Our target was a bacterial type I restriction enzyme R protein N-terminal domain-containing protein.

Target sequence: MRATIFDPVRRKRVALTPEEDVRQQLIKMLSQERGYPLALMTCEFSIILNGRSFRGDLVIHSREGMPVMIAECKAPYIKLTRETFDQILTYNASLGVKHILLTNGRDTYFASLNVESGKFEYKSEIPDYNELSQK

Starting antibody Fv: VH: EVQLVQSGAEVKKPGASVKVSCKASGYTFTGFEIHWVRQAPGQGLEWIGYIDPRSGGTTYARKFQGRVTMTADTSTSTVYMELSSLRSEDTAVYYCARKKRQFPQALGYWGQGTLVTVSS VL: DVQVTQSPSSLSASVGDRVTITCRSSQSLEDIVGMNRLSWYLHKPGKAPQLLIYEASNRASGVPDRFSGSGSGTDFTLTISSLQPEDFATYYCQQSVSTPWTFGQGTKVEIK

The predicted pose of the binder on its target:
């Protein structure tokens, strides 16, 4: 019998894996500390690009309904490396989403696409929701 | 308001154990790791380790491995640090601390400190 | 383990003086995205440490602008532009790039 956790984004109980645990803590932090509306989050959201389906781990939408941020969650025992983060940035850049977050629950990294340069810039803070949607 | 309130001063004999509590308030207890830092008389600050109160997961500095145990009680929003096999050099003020935010990695909130004196 | 070493270990200064404290690490304090995980704390006897600077150069909330941090990689500096009476304390740098987190040995700033 597998432990479960209530997921307020999917509004159901889901299996509590180490990765799911990280995702649920991220949802809580974004909503409770940074003002991200739960109603504008989706888990495992499929993004279609050029006929191919890509799945965002946690996707944040603007108030207009557009995907603006993808968060990739890893289990705590997964070591985050520059190479891995750069691969995630490269993959998600093709989806047109401007903000990328990577976390394993112990370390969290955030990058935003600079539209003039076409390059992701690492940030020292995760923005509040209102700052995120303005860009 | 984030607050960390620690238990009172302790006097112990060599070979005994001490358990210091740190009660958290003003935030979601399970959302942040609690770190422990000590300062012996005439010495600098020394990091002991941390506990993730949600999972119970801990990381300790090698110097304290085998002698320190950290636990968390989510029902009372309290973290405990137990140090066993006490020696006179364990005399110190022990602080619990929390990161300012999840990001960045800096200790922005501190308890008032607990003096532990180890004397024969 | 990452070691951090401060210089000087103590100094005497007068109110109004410019004070500079350095911190050198045994290896780079840049994380995987190039952010320097170096913090500065102020510590007075009988009080808890107070965070002054995080990520090498960002002032913590409520910290006066006379405190500034600079540096990258392995060499870092805390500057107090005009020392005030409440600034006589011991200052610590601290790395958080890897566990165990480690503090410098401290720099005691004393009244001349």
């Amino acid at each position: 019998m597998r432990a479960t956790i209530f997921d307020p984004v999917r509004r159901k109980r889901v299996a509590l894996t180490p990765e799911e645990d990280v995702r649920q803590q991220l949802i809580k932090m974004l909503s409770q500390e940074r003002g991200y509306p739960l109603a504008l989050m989706t888990c495992e959201f499929s993004i279609i690009l050029n006929g191919r389906s890509f799945r965002g781990d946690l996707v944040i939408h603007s108030r207009e309904g557009m995907p603006v941020m993808i968060a990739e969650c890893k289990a705590p025992y997964i070591k985050l490396t520059r190479e891995t983060f750069d691969q995630i940035l490269t993959y998600n850049a093709s989806l047109g989403v401007k903000h990328i977050l990577l976390t394993n629950g112990r370390d969290t990294y955030f990058a935003s696409l600079n539209v003039e340069s076409g390059k992701f810039e690492y940030k020292s803070e995760i923005p509040d929701y209102n700052e995120l949607s303005q860009k | 308001e984030v607050q960390l309130v620690q238990s009172g001063a302790e006097v112990k004999k060599p070979g005994a154990s001490v358990k210091v509590s740190c009660k958290a308030s003003g935030y979601t207890f399970t959302g942040f790791e609690i770190h422990w830092v000590r300062q012996a008389p005439g010495q600098g600050l020394e990091w002991i380790g941390y506990i993730d109160p949600r999972s119970g997961g801990t990381t300790y500095a090698r110097k304290f491995q085998g002698r320190v145990t950290m636990t968390a009680d989510t029902s009372t929003s309290t973290v405990y640090m137990e140090l066993s096999s006490l020696r006179s050099e364990d005399t110190a003020v022990y602080y619990c601390a929390r990161k300012k935010r999840q990001f960045p990695q800096a200790l922005g909130y501190w308890g008032q400190g607990t003096l532990v004196t180890v004397s024969s | 383990d990452v070691q951090v070493t401060q210089s000087p270990s103590s100094l005497s200064a007068s109110v109004g003086d410019r004070v500079t404290i350095t911190c050198r690490s045994s290896q780079s304090l840049e994380d995987i995205v190039g952010m320097n995980r170096l913090s500065w704390y102020l510590h007075k006897p009988g009080k808890a440490p107070q965070l002054l600077i995080y990520e090498a150069s960002n002032r913590a909330s409520g910290v006066p602008d006379r405190f500034s941090g600079s540096g990258s990689g392995t060499d870092f500096t805390l500057t107090i532009s005009s020392l005030q009476p409440e600034d006589f304390a011991t200052y610590y740098c601290q790395q958080s790039v890897s566990t165990p987190w480690t503090f410098g040995q401290g720099t005691k700033v004393e009244i001349k």

Every structure and binding effect here came from computational prediction, not from a laboratory measurement.

## Variant 1: H:F103L

We begin with H:F103L, in CDR-H3. (H: and L: mark the heavy and light chains, each numbered sequentially; target residues have no prefix.) The phenylalanine lay against T108, K123, S124 and E125.

Note that this edit was expected to strengthen the complex, so it was carried forward. Leucine gave up K123, reached I126 and kept the rest. Perhaps a smaller, branched hydrophobe sat more comfortably on this patch.

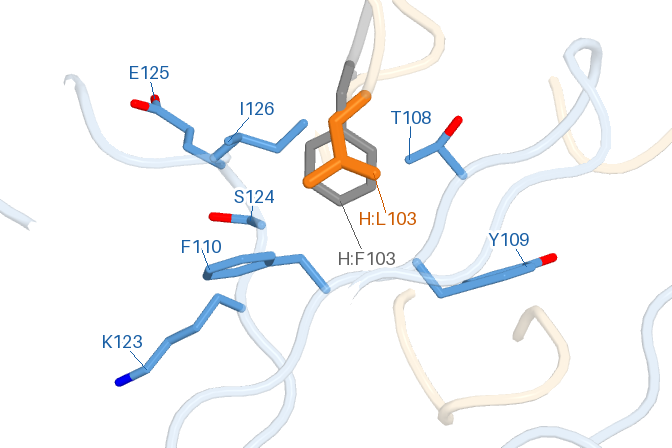
H:F103L beside T108, Y109, F110 and K123 through I126, with the old side chain gray, the new one orange and target residues blue. These views use one predicted model apiece and draw its polar contacts as dashes; a bond that most other predictions lack is treated as absent in the text.

## Variant 2: H:R54S + H:P104H

Next came two edits together. H:R54, in CDR-H2, formed a salt bridge with D21 and leaned on Q25, while H:P104 only grazed S124.

The predicted outcome was a loss of affinity against the best design so far. Serine kept Q25 but lost D21, and histidine merely brushed S124 and E125. Light-chain bonds to D107, Y109 and E125 also disappeared. Losing the D21 bridge plausibly hurt, though we cannot separate the two edits.

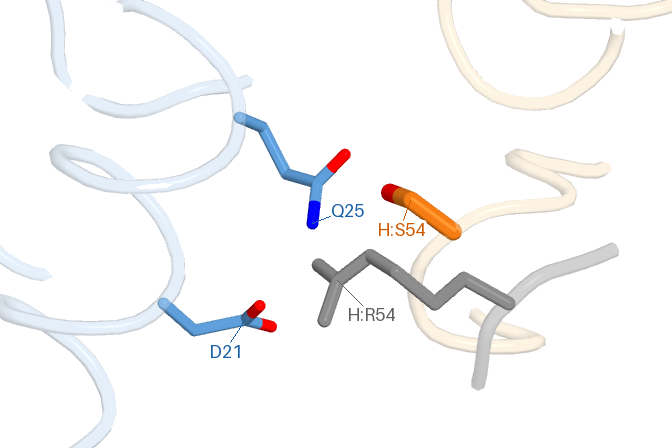
H:R54S with target residues D21 and Q25.

## Variant 3: L:I32D + L:E55S

Now to the light chain. L:I32, in CDR-L1, nestled among L80, T81, R82 and Y109, with a backbone hydrogen bond to R82. L:E55, in CDR-L2, scarcely reached S124.

These substitutions sharply reduced predicted affinity. The antibody could no longer be placed reliably on the target, so we have no new contacts to inspect. Putting a charge where isoleucine had packed is my main suspect, but neither edit was tested alone.

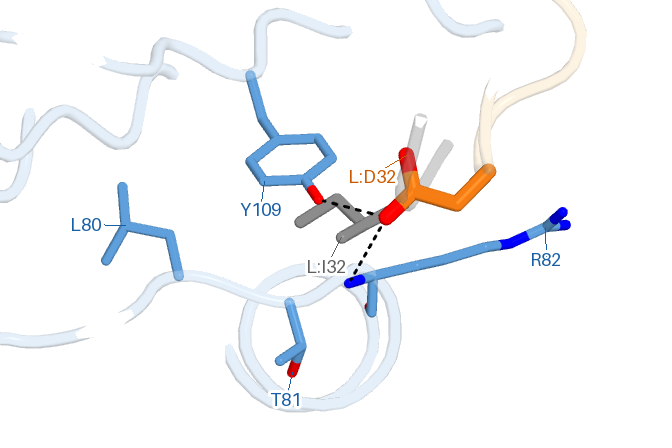
L:I32D with L80, T81, R82 and Y109.

## Variant 4: H:R101G + L:E55M

H:R101, in CDR-H3, made a salt bridge with E125 but also pressed against the positively charged R34. L:E55 still had only a glancing contact with S124.

This pair was expected to strengthen the complex, and both edits were kept. Glycine made no lasting contact, methionine settled against S124, and H:Q105 gained hydrogen bonds to D107 and the R106 backbone. Relief of charge repulsion, better packing or a more flexible loop could each have contributed.

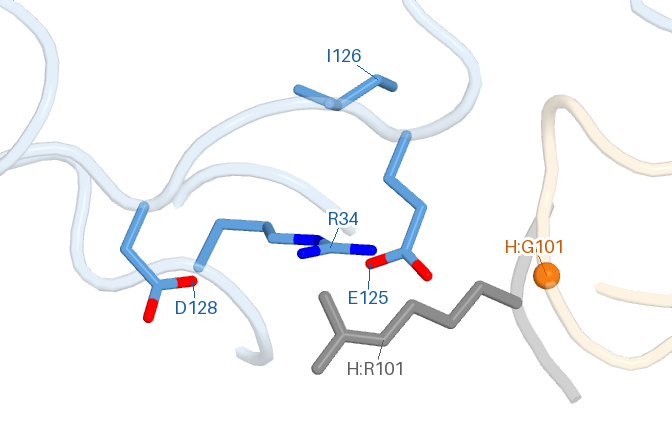
H:R101G with R34, E125, I126 and D128.

## Variant 5: H:L103F

Here phenylalanine returned to H:103, where leucine had been touching T108, S124, E125 and I126.

For this reversal, the prediction was a loss of affinity, and leucine stayed. The ring kept those neighbors and added F110, but the hydrogen bonds from H:Y50 to R106 and from H:Q105 to D107 vanished. Accommodating the ring may have disturbed the surrounding interface.

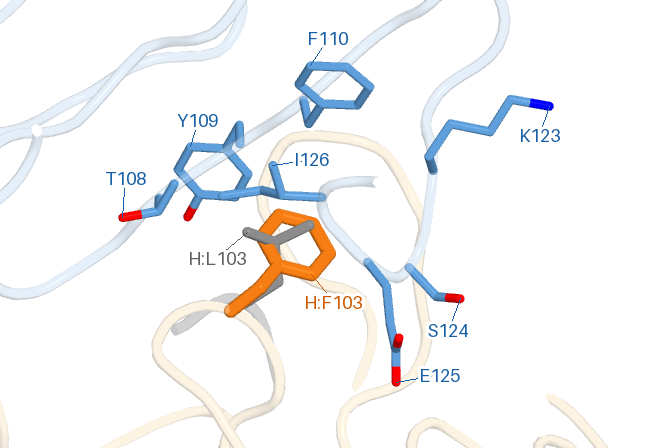
H:L103F with T108, Y109, F110 and K123 through I126.

## Variant 6: L:T99D

In CDR-L3, aspartate replaced a threonine that made only faint contact with R106.

The substitution enhanced predicted affinity and joined the best design so far. The aspartate formed a salt bridge with R106, and that charge pairing probably explains the gain. Farther away, the H:T30 backbone hydrogen-bonded to Q25, and H:Q102 met I126.

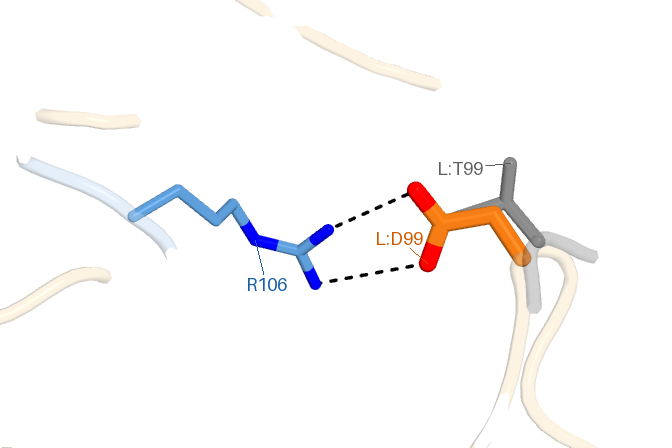
L:T99D with target residue R106.

## Variant 7: H:R54L

Back in CDR-H2, leucine replaced the arginine that lay along D21 and Q25 and paired with D21's charge.

This edit was expected to weaken the complex. Leucine still touched both residues, but the salt bridge was gone. Contacts also shifted elsewhere, yet the simplest reading is that D21 needed a polar partner, which a hydrocarbon could not supply.

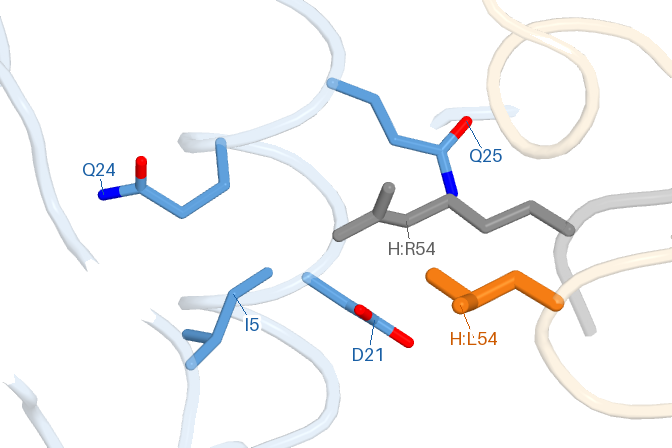
H:R54L with I5, D21, Q24 and Q25.

## Variant 8: H:R54Y

The same arginine, with its D21 bridge and Q25 contact, was then exchanged for tyrosine.

The predicted outcome was essentially no change in affinity, so arginine remained. Tyrosine rested against both residues and hydrogen-bonded to D21. Apparently a long, neutral donor could stand in for the positive charge.

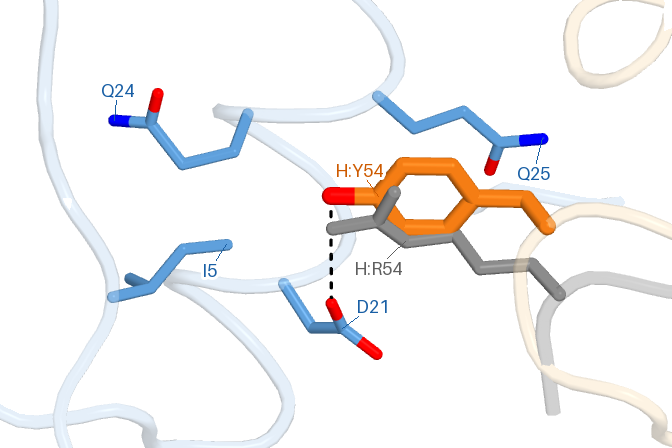
H:R54Y with I5, D21, Q24 and Q25.

## Variant 9: H:R54K + L:V33S

This time lysine replaced the arginine facing D21 and Q25, while serine replaced a CDR-L1 valine tucked against F85, Y109 and Y122.

Together, the substitutions reduced computed affinity. Lysine preserved the salt bridge and packing, whereas serine kept the tyrosines but lost F85. That points toward poorer hydrophobic packing in the aromatic cluster, although lysine may share the blame.

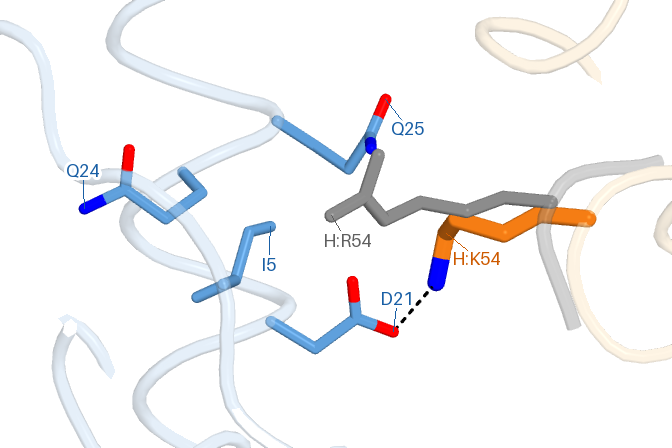
H:R54K with I5, D21, Q24 and Q25.

## Variant 10: H:L103F

Phenylalanine was tried again, now with L:D99 in place. In this background, leucine contacted T108, F110, S124, E125 and I126.

Once more, the edit was expected to weaken the complex. The ring added Y109 and K123, but CDR-H1 lost hydrogen bonds to Q25, Q32 and E33. Notice that touching more of the target locally seemed, again, to carry a cost elsewhere.

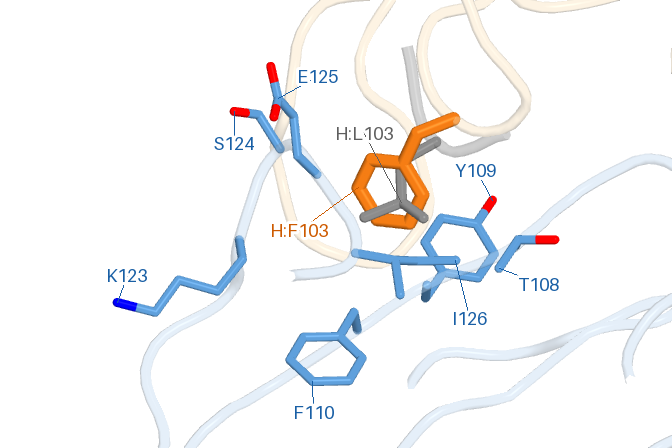
H:L103F with T108, Y109, F110 and K123 through I126.

## Variant 11: H:L103D

Staying at that position, aspartate replaced the leucine spanning T108, F110 and S124 through I126.

Here the prediction was a loss of affinity. Aspartate kept T108 and E125 and hydrogen-bonded to the I126 backbone, but let go of F110 and S124. The new bond probably could not repay the lost packing and the placement of an acid beside E125.

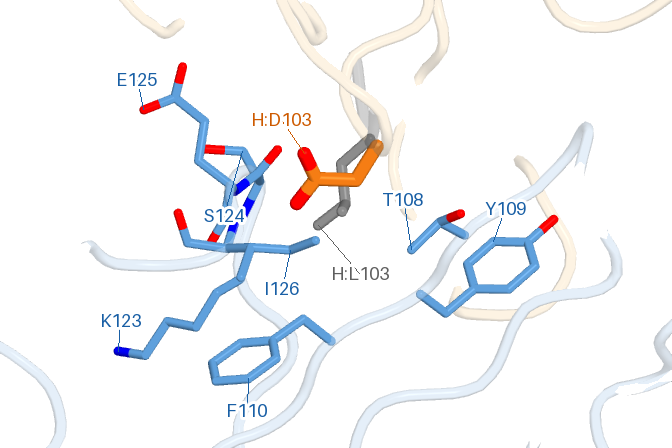
H:L103D with T108, Y109, F110 and K123 through I126.

## Variant 12: H:Y50H

H:Y50, in CDR-H2, lay against R106 and hydrogen-bonded to it. Histidine offered a smaller ring.

The substitution reduced modelled affinity. Histidine held no stable contact with the target, presumably because it lacked tyrosine's reach. L:R37 regained bonds to D107 and Y109, but as in several other variants, that was not enough.

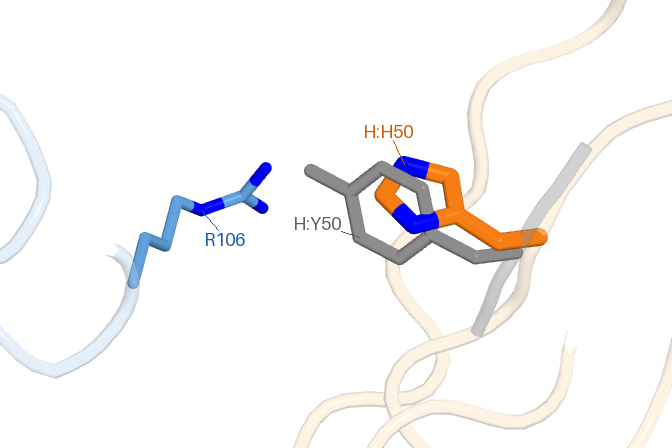
H:Y50H with target residue R106.

## Variant 13: H:Y50M + H:P104E

Methionine now replaced that tyrosine beside R106, and glutamate replaced the CDR-H3 proline, which by then rested on E125.

This pair was expected to weaken the complex. Methionine touched R106 without the hydrogen bond, and glutamate brought its negative charge close to E125. Either change could account for the result, as could losing proline's rigidity.

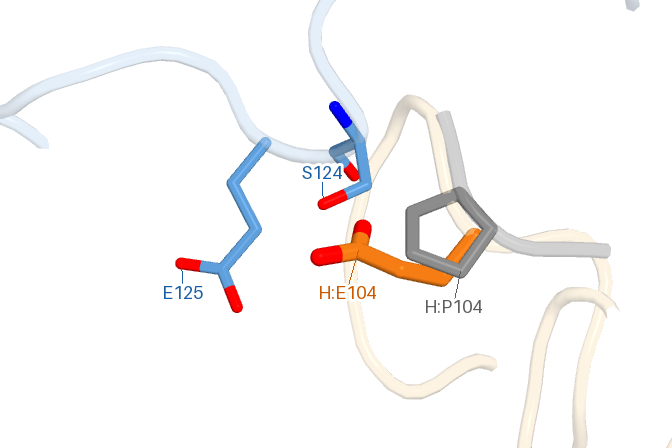
H:P104E with S124 and E125.

## Variant 14: H:E33R

This edit reversed a charge in CDR-H1, where H:E33 sat against R106 in a salt bridge.

The predicted outcome was a loss of affinity. Arginine still touched R106, but positive now faced positive, most likely turning an attraction into a repulsion.

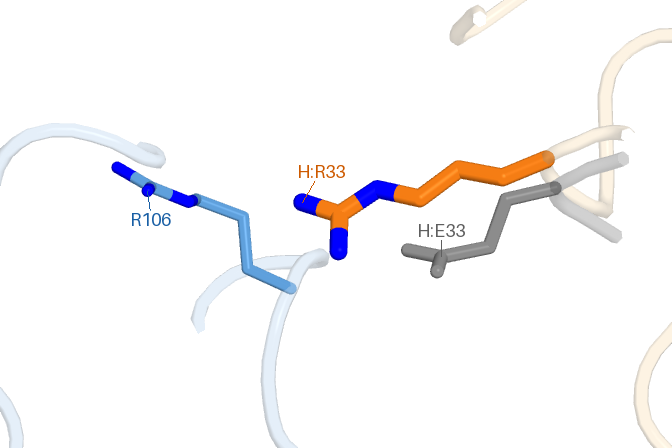
H:E33R with target residue R106.

## Variant 15: L:D99W

Tryptophan replaced L:D99, the other salt-bridge partner of R106.

The substitution greatly reduced predicted affinity. Tryptophan found no consistent contact, and both H:E33 and H:Y50 lost their packing against R106. Beyond removing a charge pair, the bulky ring may have unsettled the whole arrangement around that arginine.

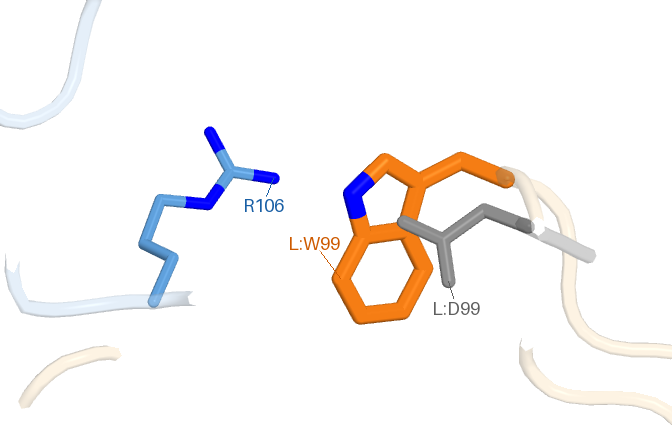
L:D99W with target residue R106.

## What the target wanted

The best design overall was variant 6, carrying H:R101G + H:F103L + L:E55M + L:T99D. It was predicted to bind far better than the start, with a confidently modelled interface.

Final sequence: VH: EVQLVQSGAEVKKPGASVKVSCKASGYTFTGFEIHWVRQAPGQGLEWIGYIDPRSGGTTYARKFQGRVTMTADTSTSTVYMELSSLRSEDTAVYYCARKKGQLPQALGYWGQGTLVTVSS VL: DVQVTQSPSSLSASVGDRVTITCRSSQSLEDIVGMNRLSWYLHKPGKAPQLLIYMASNRASGVPDRFSGSGSGTDFTLTISSLQPEDFATYYCQQSVSDPWTFGQGTKVEIK

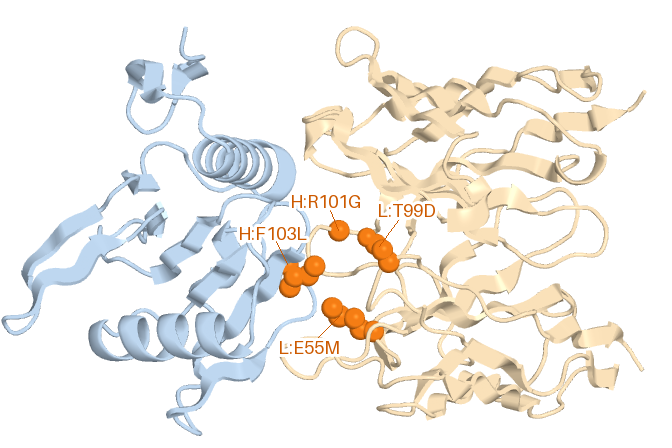
The whole final complex, with the target pale blue, the binder pale orange and side chains that differ from the start as orange spheres.

So what should you take away? Around R106, the predictions favored acids at H:33 and L:99 and a hydrogen-bonding tyrosine at H:50. On the patch formed by T108, F110 and S124 through I126, they preferred leucine at H:103 to either phenylalanine or aspartate. Opposite D21, they favored a long polar partner at H:54, with arginine and tyrosine about equal.

The paired edits offered more tentative lessons: keep branched hydrophobes at L:32 and L:33, against the surface around L80, F85 and Y109, and combine glycine at H:101 with methionine at L:55. Finally, the predictions argued against stripping R106 or D21 of their partners, adding a positive charge opposite R106, and probably placing like charges beside R34 or E125.